# Designing a minibinder against plantacyanin

The target is plantacyanin from Dendrobium.

Target sequence: MAQQRLWVALLVILLLKSKPTESHRYVVGDNEGWTYGVSGWPNGKVFYHNNVLVFNYEAGIHNVVRVNRQEYETCQPKPSSKTYDSGHDEFRLKKGMNYFICGMPGHCQLAGMKISINAH

Starting binder sequence: QDLDEIEALLEELLAYFEQHGDPGDPQVQELIEFLKVMIEEVRQMKRRLKRNAGRSRAYRRRILQKMMRAFRRLMRIFMEKLREYLEEQAQ

Co-folded model of the target and the binder:
């Protein structure tokens, strides 16, 4: 009786502690994927650290650059930034602000291919 | 064919702004740069269709539909900027 309630309480605590661990996968832009005008896609969604963003796009037309706030605001990644251009890229969210842009000319600055996400 | 016509119309509009637009007006320069993005997108769409010429007609139609949806999002953004410019010219 008391042992069974203890095991149930421990199971509930374990389940609560395991809730924030990944594995939610979000396809950026939903059915349209990583494309023009995607900047509003995160609105109304709640993200946690270790969630995964999936970027689907045509290789050669778009790319993905993970950037800091200043690079996001200016759409100018540093030359040392890693550019992902496979057509399907996955990124694990860090706690706090996460920024992603398309580095193709004009796509970030003019065509709304930038997103910012606060992961709890 | 339709993409060739779209590209030609965008190139004519680009030429119009390059020839008649005020080069000192930041809005004119933004429209010019935006048109270049749109023209490159159409060129990429044409290249993608050419690379897939050996695929079925159904497959190529599906690719074109996806590309046209993306292009319409880009066009919507451009049309908003163009409308803002034209409204300011009318003042």
């Amino acid at each position: 009786m008391a042992q069974q309630r203890l095991w149930v309480a421990l199971l509930v605590i374990l389940l609560l502690k395991s809730k924030p661990t990944e594995s939610h996968r979000y396809v950026v832009g939903d059915n349209e994927g990583w494309t023009y005008g995607v900047s509003g896609w995160p609105n109304g969604k709640v993200f946690y650290h270790n969630n995964v963003l999936v970027f689907n796009y045509e290789a050669g037309i778009h790319n993905v650059v993970r950037v800091n706030r200043q690079e996001y605001e200016t759409c100018q990644p540093k030359p040392s930034s890693k550019t992902y251009d496979s057509g399907h890229d996955e990124f694990r969210l860090k706690k706090g602000m996460n920024y992603f842009i398309c580095g193709m000319p004009g796509h970030c600055q003019l065509a709304g291919m930038k997103i910012s996400i606060n992961a709890h | 064919q339709d993409l060739d016509e779209i590209e030609a119309l965008l190139e004519e509009l680009l030429a119009y702004f390059e020839q008649h637009g005020d080069p000192g007006d930041p809005q004119v320069q933004e429209l010019i740069e935006f048109l270049k993005v749109m023209i490159e997108e159409v060129r990429q769409m044409k290249r993608r269709l050419k690379r897939n010429a050996g695929r079925s007609r159904a497959y190529r139609r599906r690719i074109l539909q996806k590309m046209m949806r993306a292009f319409r999002r880009l066009m919507r953004i451009f049309m908003e900027k163009l409308r803002e410019y034209l409204e300011e010219q009318a003042q």

All structures here are computed, and every outcome comes from comparing predicted interfaces rather than from measurement.

## Around the target's Tyr36 and Gly106, and away from the interface

Problem: In the first trial, what does L74I do on the binder's helix 3?

Solution: The variant is predicted to bind more weakly. Leu74 packs against the target's Tyr36, whereas with isoleucine the binder has no reliable placement. Isoleucine is just as hydrophobic but branches nearer the backbone, so shape may matter here.

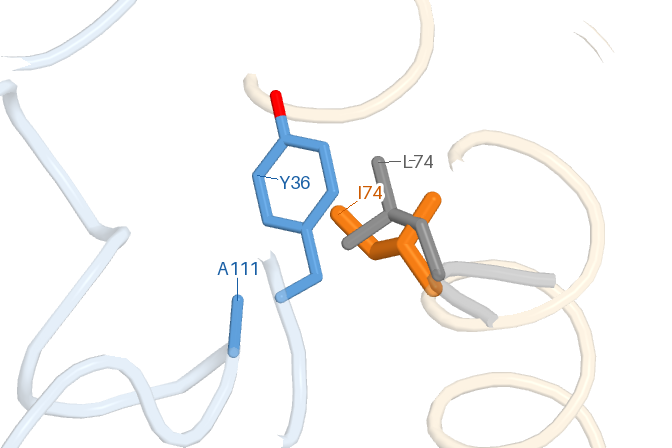
L74I beside the target's Tyr36 and Ala111, with the old side chain gray, the new one orange and target residues blue. Dashes in these pictures mark polar contacts in a single prediction; the text counts only contacts that most of the models share.

Problem: How do L9A and E18Q, on helix 1, affect the design?

Solution: Predicted binding tightens, and this becomes the running best. Neither position holds a steady contact with the target before or after, so the contacts do not explain the gain.

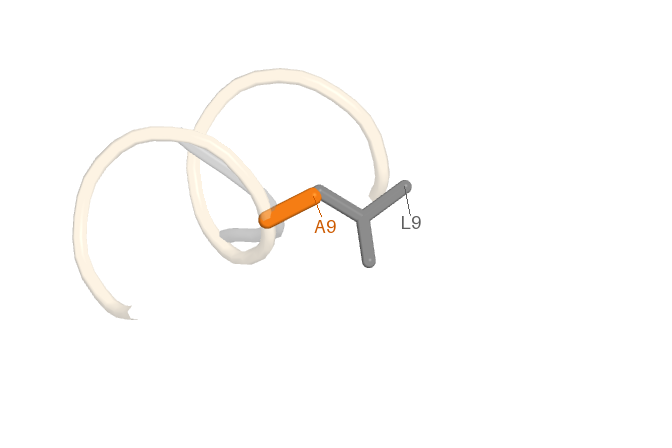
L9A, with no target residue near enough to draw.

Problem: What follows from V37M on helix 2?

Solution: The binder is predicted to bind more weakly. Val37 rests on the target's Gly106, and the longer methionine also reaches His107 and Leu110. Touching more of the target does not by itself make a better design.

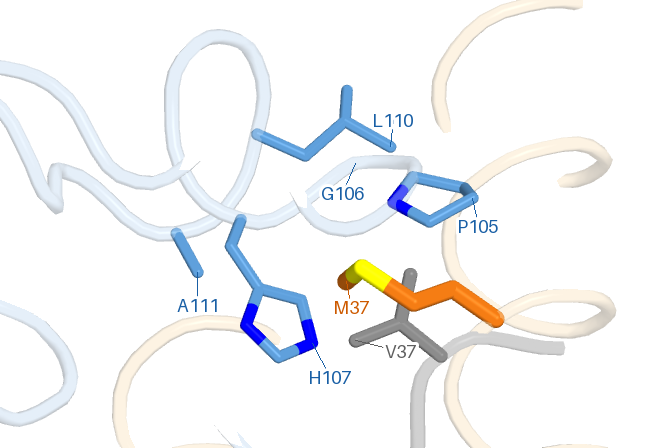
V37M beside the target's Gly106, His107 and Leu110.

Problem: How do E33T, E40N and A70I fare together?

Solution: Predicted binding is far weaker, with no dependable docking. In the running best, Glu33 grazes the target's Leu110, Ala70 grazes its Thr35 and Tyr36, and Glu40 has no steady partner. Such light contacts do not reveal which substitution is responsible.

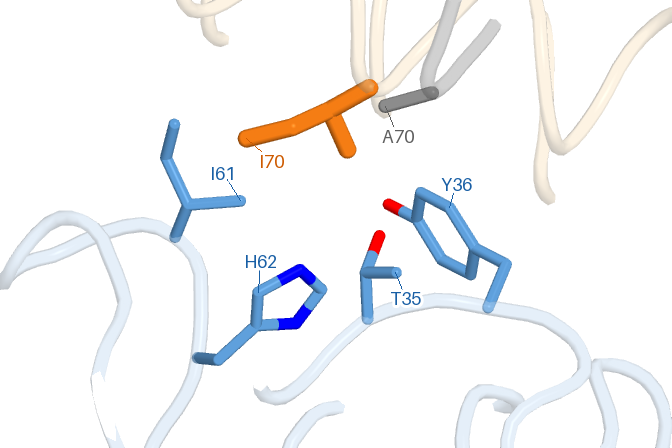
A70I near the target's Thr35, Tyr36 and Ile61.

Problem: What happens with L74A?

Solution: This variant is predicted to bind much more weakly, and its placement is uncertain. Alanine removes most of the side chain that lies against the target's Tyr36. At this stage the interface may depend on Leu74 to cover that ring.

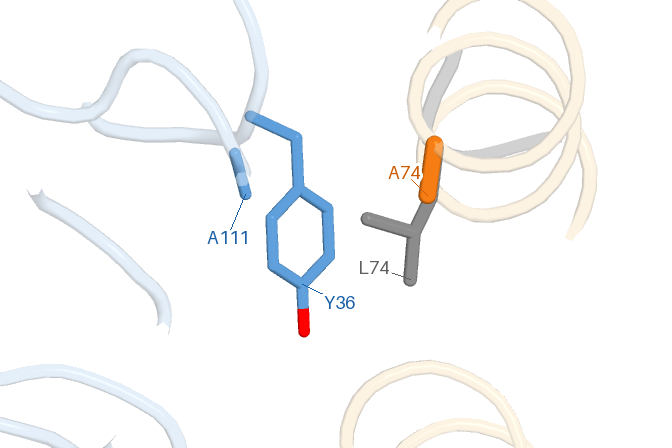
L74A beside the target's Tyr36 and Ala111.

## The target's Glu58, Glu32 and Leu110

Problem: What is the effect of E33H, R48A and L74F?

Solution: Much weaker binding is predicted, without a trustworthy pose. R48A removes a salt bridge to the target's Glu58, L74F puts a bulky ring where leucine meets its Tyr36, and E33H alters a glancing contact with its Leu110. Any of them could contribute.

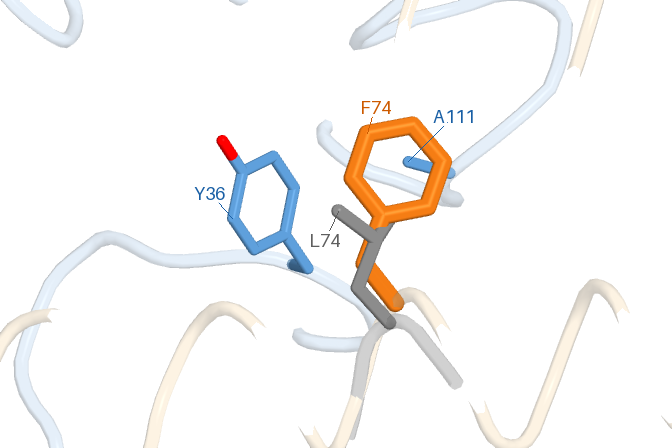
L74F near the target's Tyr36 and Ala111.

Problem: How does the binder respond to R51K, R69Y, A70V and R73Y?

Solution: It is predicted to bind far more weakly and finds no clear position. Arg51 and Arg69 form salt bridges with the target's Glu58 and Glu32, respectively, while Arg73 packs on its Thr35 and hydrogen-bonds to the backbone of Tyr36 and Gly37. Lysine keeps the charge, but the tyrosines do not, and valine adds bulk near the target's Tyr36. Disturbing so many polar contacts is a plausible cause.

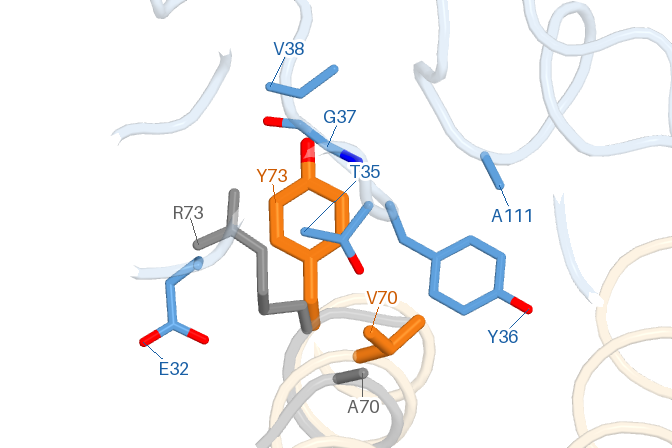
R73Y and A70V, laid onto the earlier pose, near the target's Glu32, Thr35 and Tyr36.

Problem: What comes of E33T, Q44V, R48H and R61E?

Solution: Predicted binding drops steeply, and the docking is unreliable. Gln44 had packed on the target's Ile61, Glu33 had brushed its Leu110, and the binder's Arg61 had no steady contact. Histidine is shorter than Arg48 and mostly neutral, so it probably cannot keep the salt bridge to the target's Glu58, though its role is not isolated.

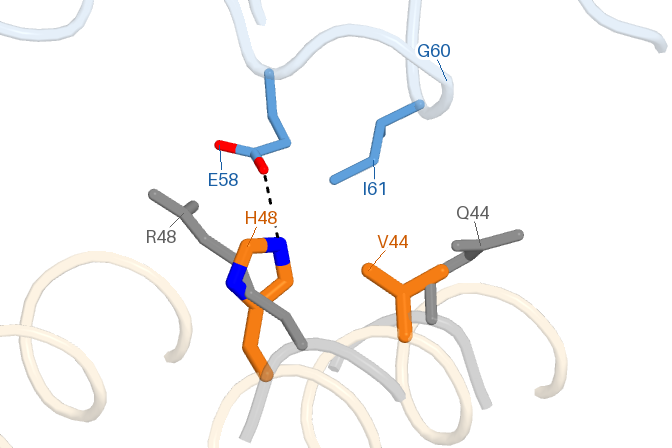
R48H and Q44V near the target's Glu58, Gly60 and Ile61.

Problem: Where do E30L, E33D, F34Y and L74V leave the design?

Solution: The prediction is for far weaker binding, with no settled pose. The first three substitutions change residues that meet the target's Leu110, while the last shortens the side chain against its Tyr36. With both patches altered, the cause stays open.

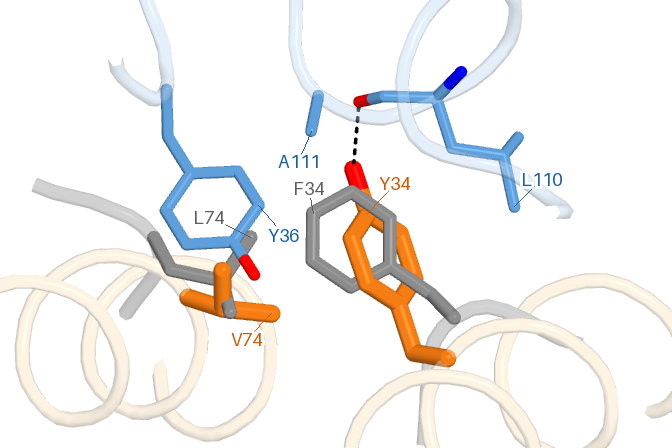
L74V and F34Y near the target's Tyr36, Leu110 and Ala111.

## Between the target's Ile61 and His107

Problem: What do Q44V and M67H do?

Solution: The pair is predicted to bind more weakly. Val44 packs on the target's Ile61, as glutamine did. Met67 had no steady contact, whereas His67 meets the target's Ile61 and hydrogen-bonds to its Glu58. Ala70 gains packing on the target's Tyr36, but Arg73 loses its bond to the Gly37 backbone. These mixed changes do not clearly explain the decline.

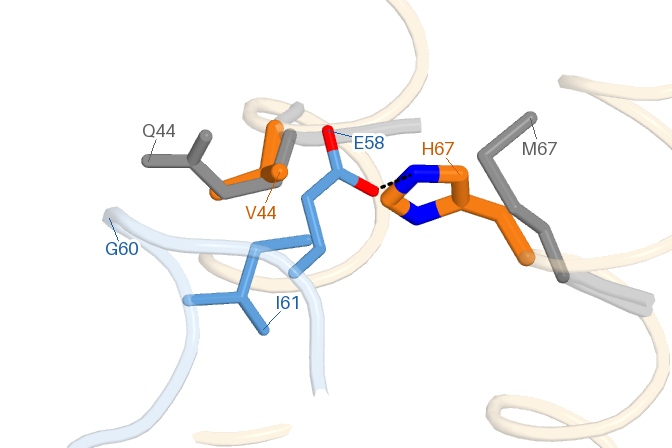
Q44V and M67H beside the target's Glu58, Gly60 and Ile61.

Problem: What results from combining V37M, E40N and A70I?

Solution: This combination is predicted to bind more tightly and becomes the running best. Where Ala70 hardly reached the target, Ile70 packs against its Tyr36, Glu58 and Ile61, plausibly filling a gap. Met37 adds the target's Leu110 to its Gly106 contact, and Asn40, like the glutamate before it, has no steady partner.

Elsewhere, Lys66 gains a salt bridge to the target's Glu58, Glu41 trades its Tyr36 contacts for a hydrogen bond to the target's His107, and Glu30 leaves Leu110. All three substitutions appeared in earlier variants with weaker predicted binding, so their value seems to depend on their company.

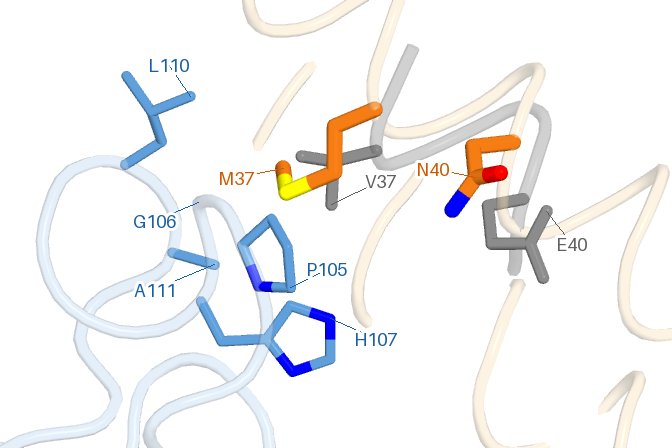
V37M and E40N near the target's Gly106, His107 and Leu110.

Problem: How does the design take E33T, F34L, E41V and Q44V?

Solution: Tighter binding is predicted, and all four enter the running best. Thr33 packs on the target's Leu110, which glutamate only brushed, Leu34 keeps phenylalanine's contact there, and Glu30 returns to it. Val41 gives up the bond to the target's His107 and packs on its Ile61, as does Val44, whose glutamine had lost steady contact. Met37 moves from the target's Leu110 toward Tyr36 and His107, while Lys66 and Ile70 stop packing on its Glu58.

Replacing polar side chains with valines plausibly suits the nonpolar Ile61, but no single substitution can take the credit.

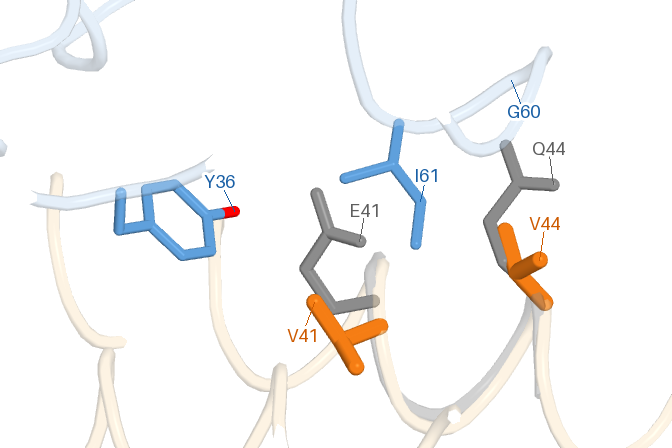
E41V and Q44V, with the old binder laid onto the new pose, near the target's Tyr36, Gly60 and Ile61.

## The target's Tyr36, Leu110 and Ala111

Problem: What is the outcome of R48Y, R73W and L74A?

Solution: The variant is predicted to bind more weakly. Tyr48 only skims the target's Glu58 and Ala59, where arginine made a salt bridge. Trp73 packs on the target's Tyr36 and Ala111 but lacks arginine's backbone hydrogen bond and Thr35 contact. Ala74 and Met37 lose the target's Tyr36, and Ile77 loses its Ala111, although Val44 gains its Gly60. The rings apparently do not make up for the arginines' polar contacts.

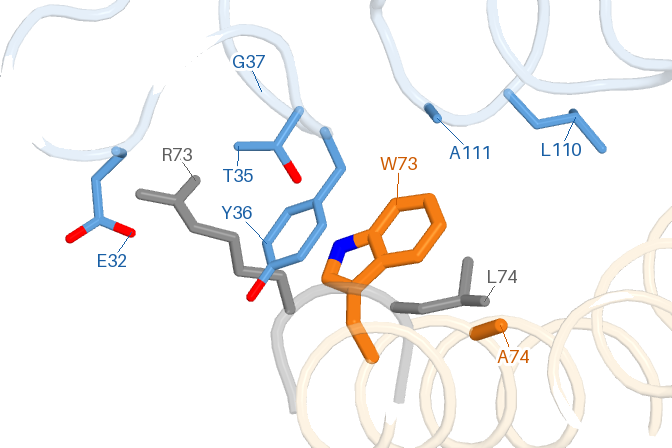
R73W and L74A near the target's Thr35, Tyr36 and Ala111.

Problem: How do E30Y, M37Q, M67N and I77V perform?

Solution: Predicted binding falls sharply, leaving no credible pose. In the running best, Met37 lies against the target's Tyr36, Gly106 and His107, and Met67 against its Glu58. Swapping both for polar amides may undermine that packing. The changes at Glu30 and Ile77, which meet the target's Leu110 and Ala111 respectively, could also matter.

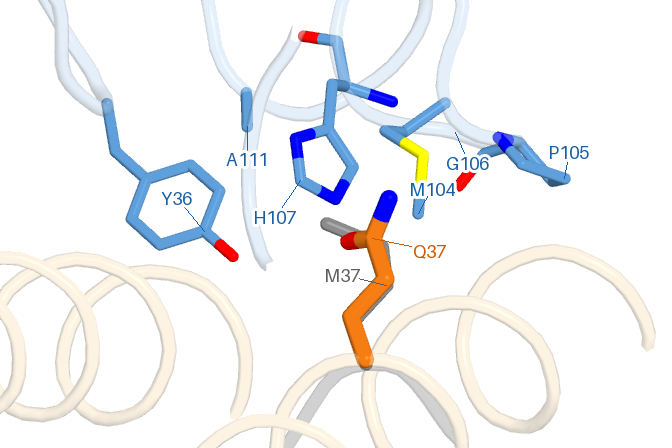
M37Q, laid onto the earlier pose, near the target's Tyr36, Gly106 and His107.

Problem: What does L34P do on helix 2?

Solution: Weaker binding is predicted, and the pose shifts. Pro34 loses leucine's contact with the target's Leu110, as do Glu30 and Thr33. Thr33 now meets the target's Pro105, Met37 trades its Tyr36 contact for Leu110, and Asn40 hydrogen-bonds to the target's Tyr36. Proline cannot donate a helical backbone hydrogen bond, so it may distort the helix as well as removing packing.

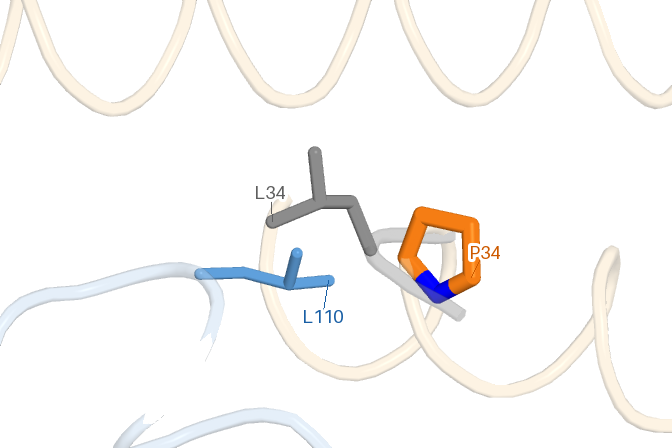
L34P beside the target's Leu110.

Problem: What changes with E30V and I77L?

Solution: The binder is predicted to bind more weakly. Val30 and Leu77 keep their predecessors' contacts with the target's Leu110 and Ala111, respectively. However, Arg69 loses its salt bridge to the target's Glu32, and Arg73 leaves its Thr35. The cost may therefore lie away from the substituted positions.

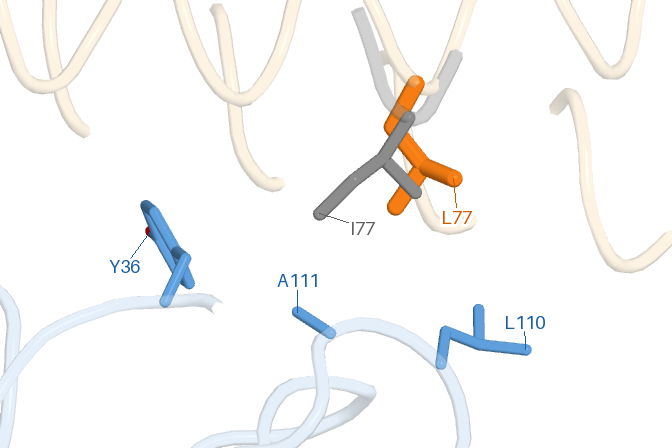
I77L near the target's Tyr36, Leu110 and Ala111.

Problem: What do R73L and L74Y bring?

Solution: Predicted binding weakens. Leu73 still packs on the target's Tyr36, but cannot hydrogen-bond to its backbone and loses Thr35. Tyr74 leaves leucine's partner, the target's Tyr36, to pack on and hydrogen-bond to its His107. Val44 gains the target's Gly60, while Met37, Lys66 and Ile77 lose their contacts with its Tyr36, Glu58 and Ala111, respectively. The new bond seems too little compensation.

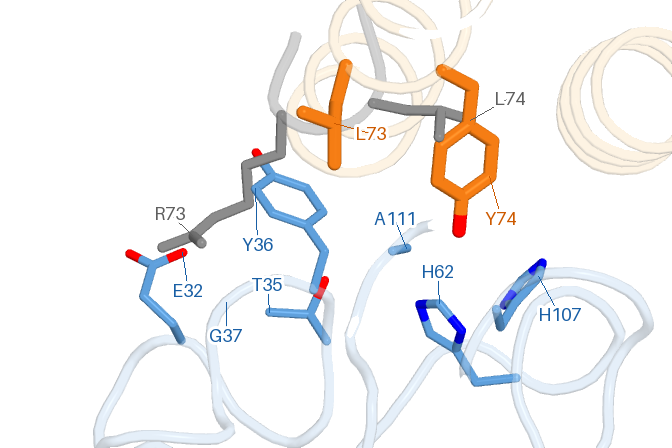
R73L and L74Y near the target's Thr35, Tyr36 and His107.

Problem: What does L74A do alone in the present running best?

Solution: It is predicted to bind more tightly and is carried forward. Ala74 still packs on the target's Tyr36, and Ile77 now reaches that ring too.

The same substitution greatly weakened predicted binding earlier. With Met37 and Ile70 now against the target's Tyr36, leucine's bulk may no longer be needed, and alanine may let helix 3 settle closer. The result also points to the arginine replacements as the likely trouble in the trial of R48Y, R73W and L74A.

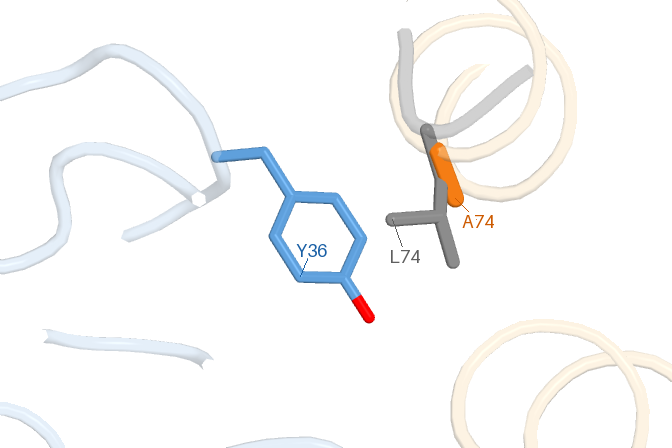
L74A beside the target's Tyr36.

Problem: What is the effect of T33Q, I70Q and A74D?

Solution: Far weaker binding is predicted, and no reliable pose emerges. Thr33 packs on the target's Leu110, Ile70 on its Tyr36 and Ile61, and Ala74 on its Tyr36. An amide and a charge beside that ring would probably be costly to bury, although the substitutions are not tested separately.

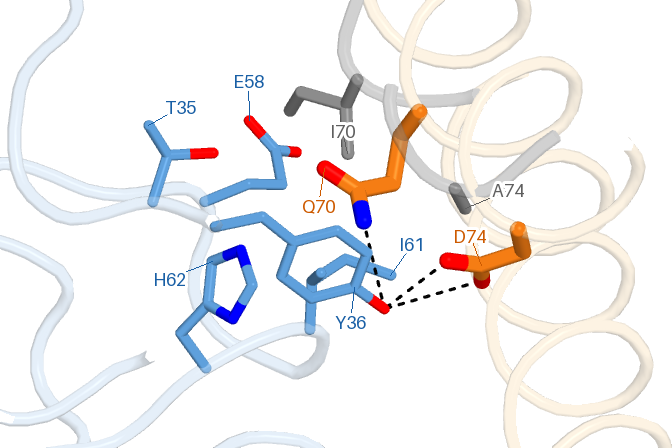
I70Q and A74D near the target's Tyr36, Glu58 and Ile61.

## The whole interface

The best design overall carries L9A, E18Q, E33T, F34L, V37M, E40N, E41V, Q44V, A70I and L74A. It is predicted to bind far more tightly than the starting design, and its interface is modelled with confidence.

Final binder sequence: QDLDEIEAALEELLAYFQQHGDPGDPQVQELITLLKMMINVVRVMKRRLKRNAGRSRAYRRRILQKMMRIFRRAMRIFMEKLREYLEEQAQ

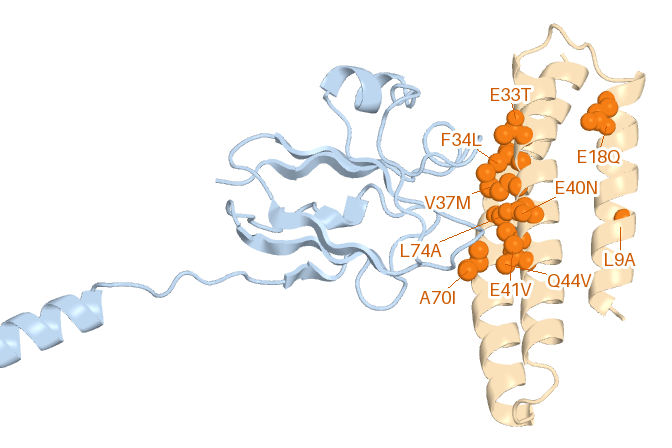
The final complex, with the target pale blue, the binder pale orange and side chains that differ from the start as orange spheres.

The predictions favor a largely hydrophobic center around the target's Tyr36 and Ile61. The binder's Met37, Ile70, Ala74 and Ile77 surround Tyr36, while its Val41, Val44, Met67 and Ile70 cover Ile61. Position 74 favors a small side chain only in the later design, where its neighbors supply the bulk. The binder's Glu30, Thr33 and Leu34 meet the target's Leu110, and Met37 extends across its Gly106, His107 and Ala111.

At the rim, the predictions favor long, positive side chains: the binder's Arg48 and Lys66 against the target's Glu58, Arg69 against its Glu32, and Arg73 bonded to its Tyr36 backbone. The binder's Asn40 adds a hydrogen bond to the target's Gly60 backbone.

The predictions argue against proline at position 34 and, less directly because the substitutions came in groups, against replacing those arginines or putting polar side chains at positions 37, 70 and 74. Above all, they favor choosing side chains together, since a substitution that weakens predicted binding in one setting can tighten it in another.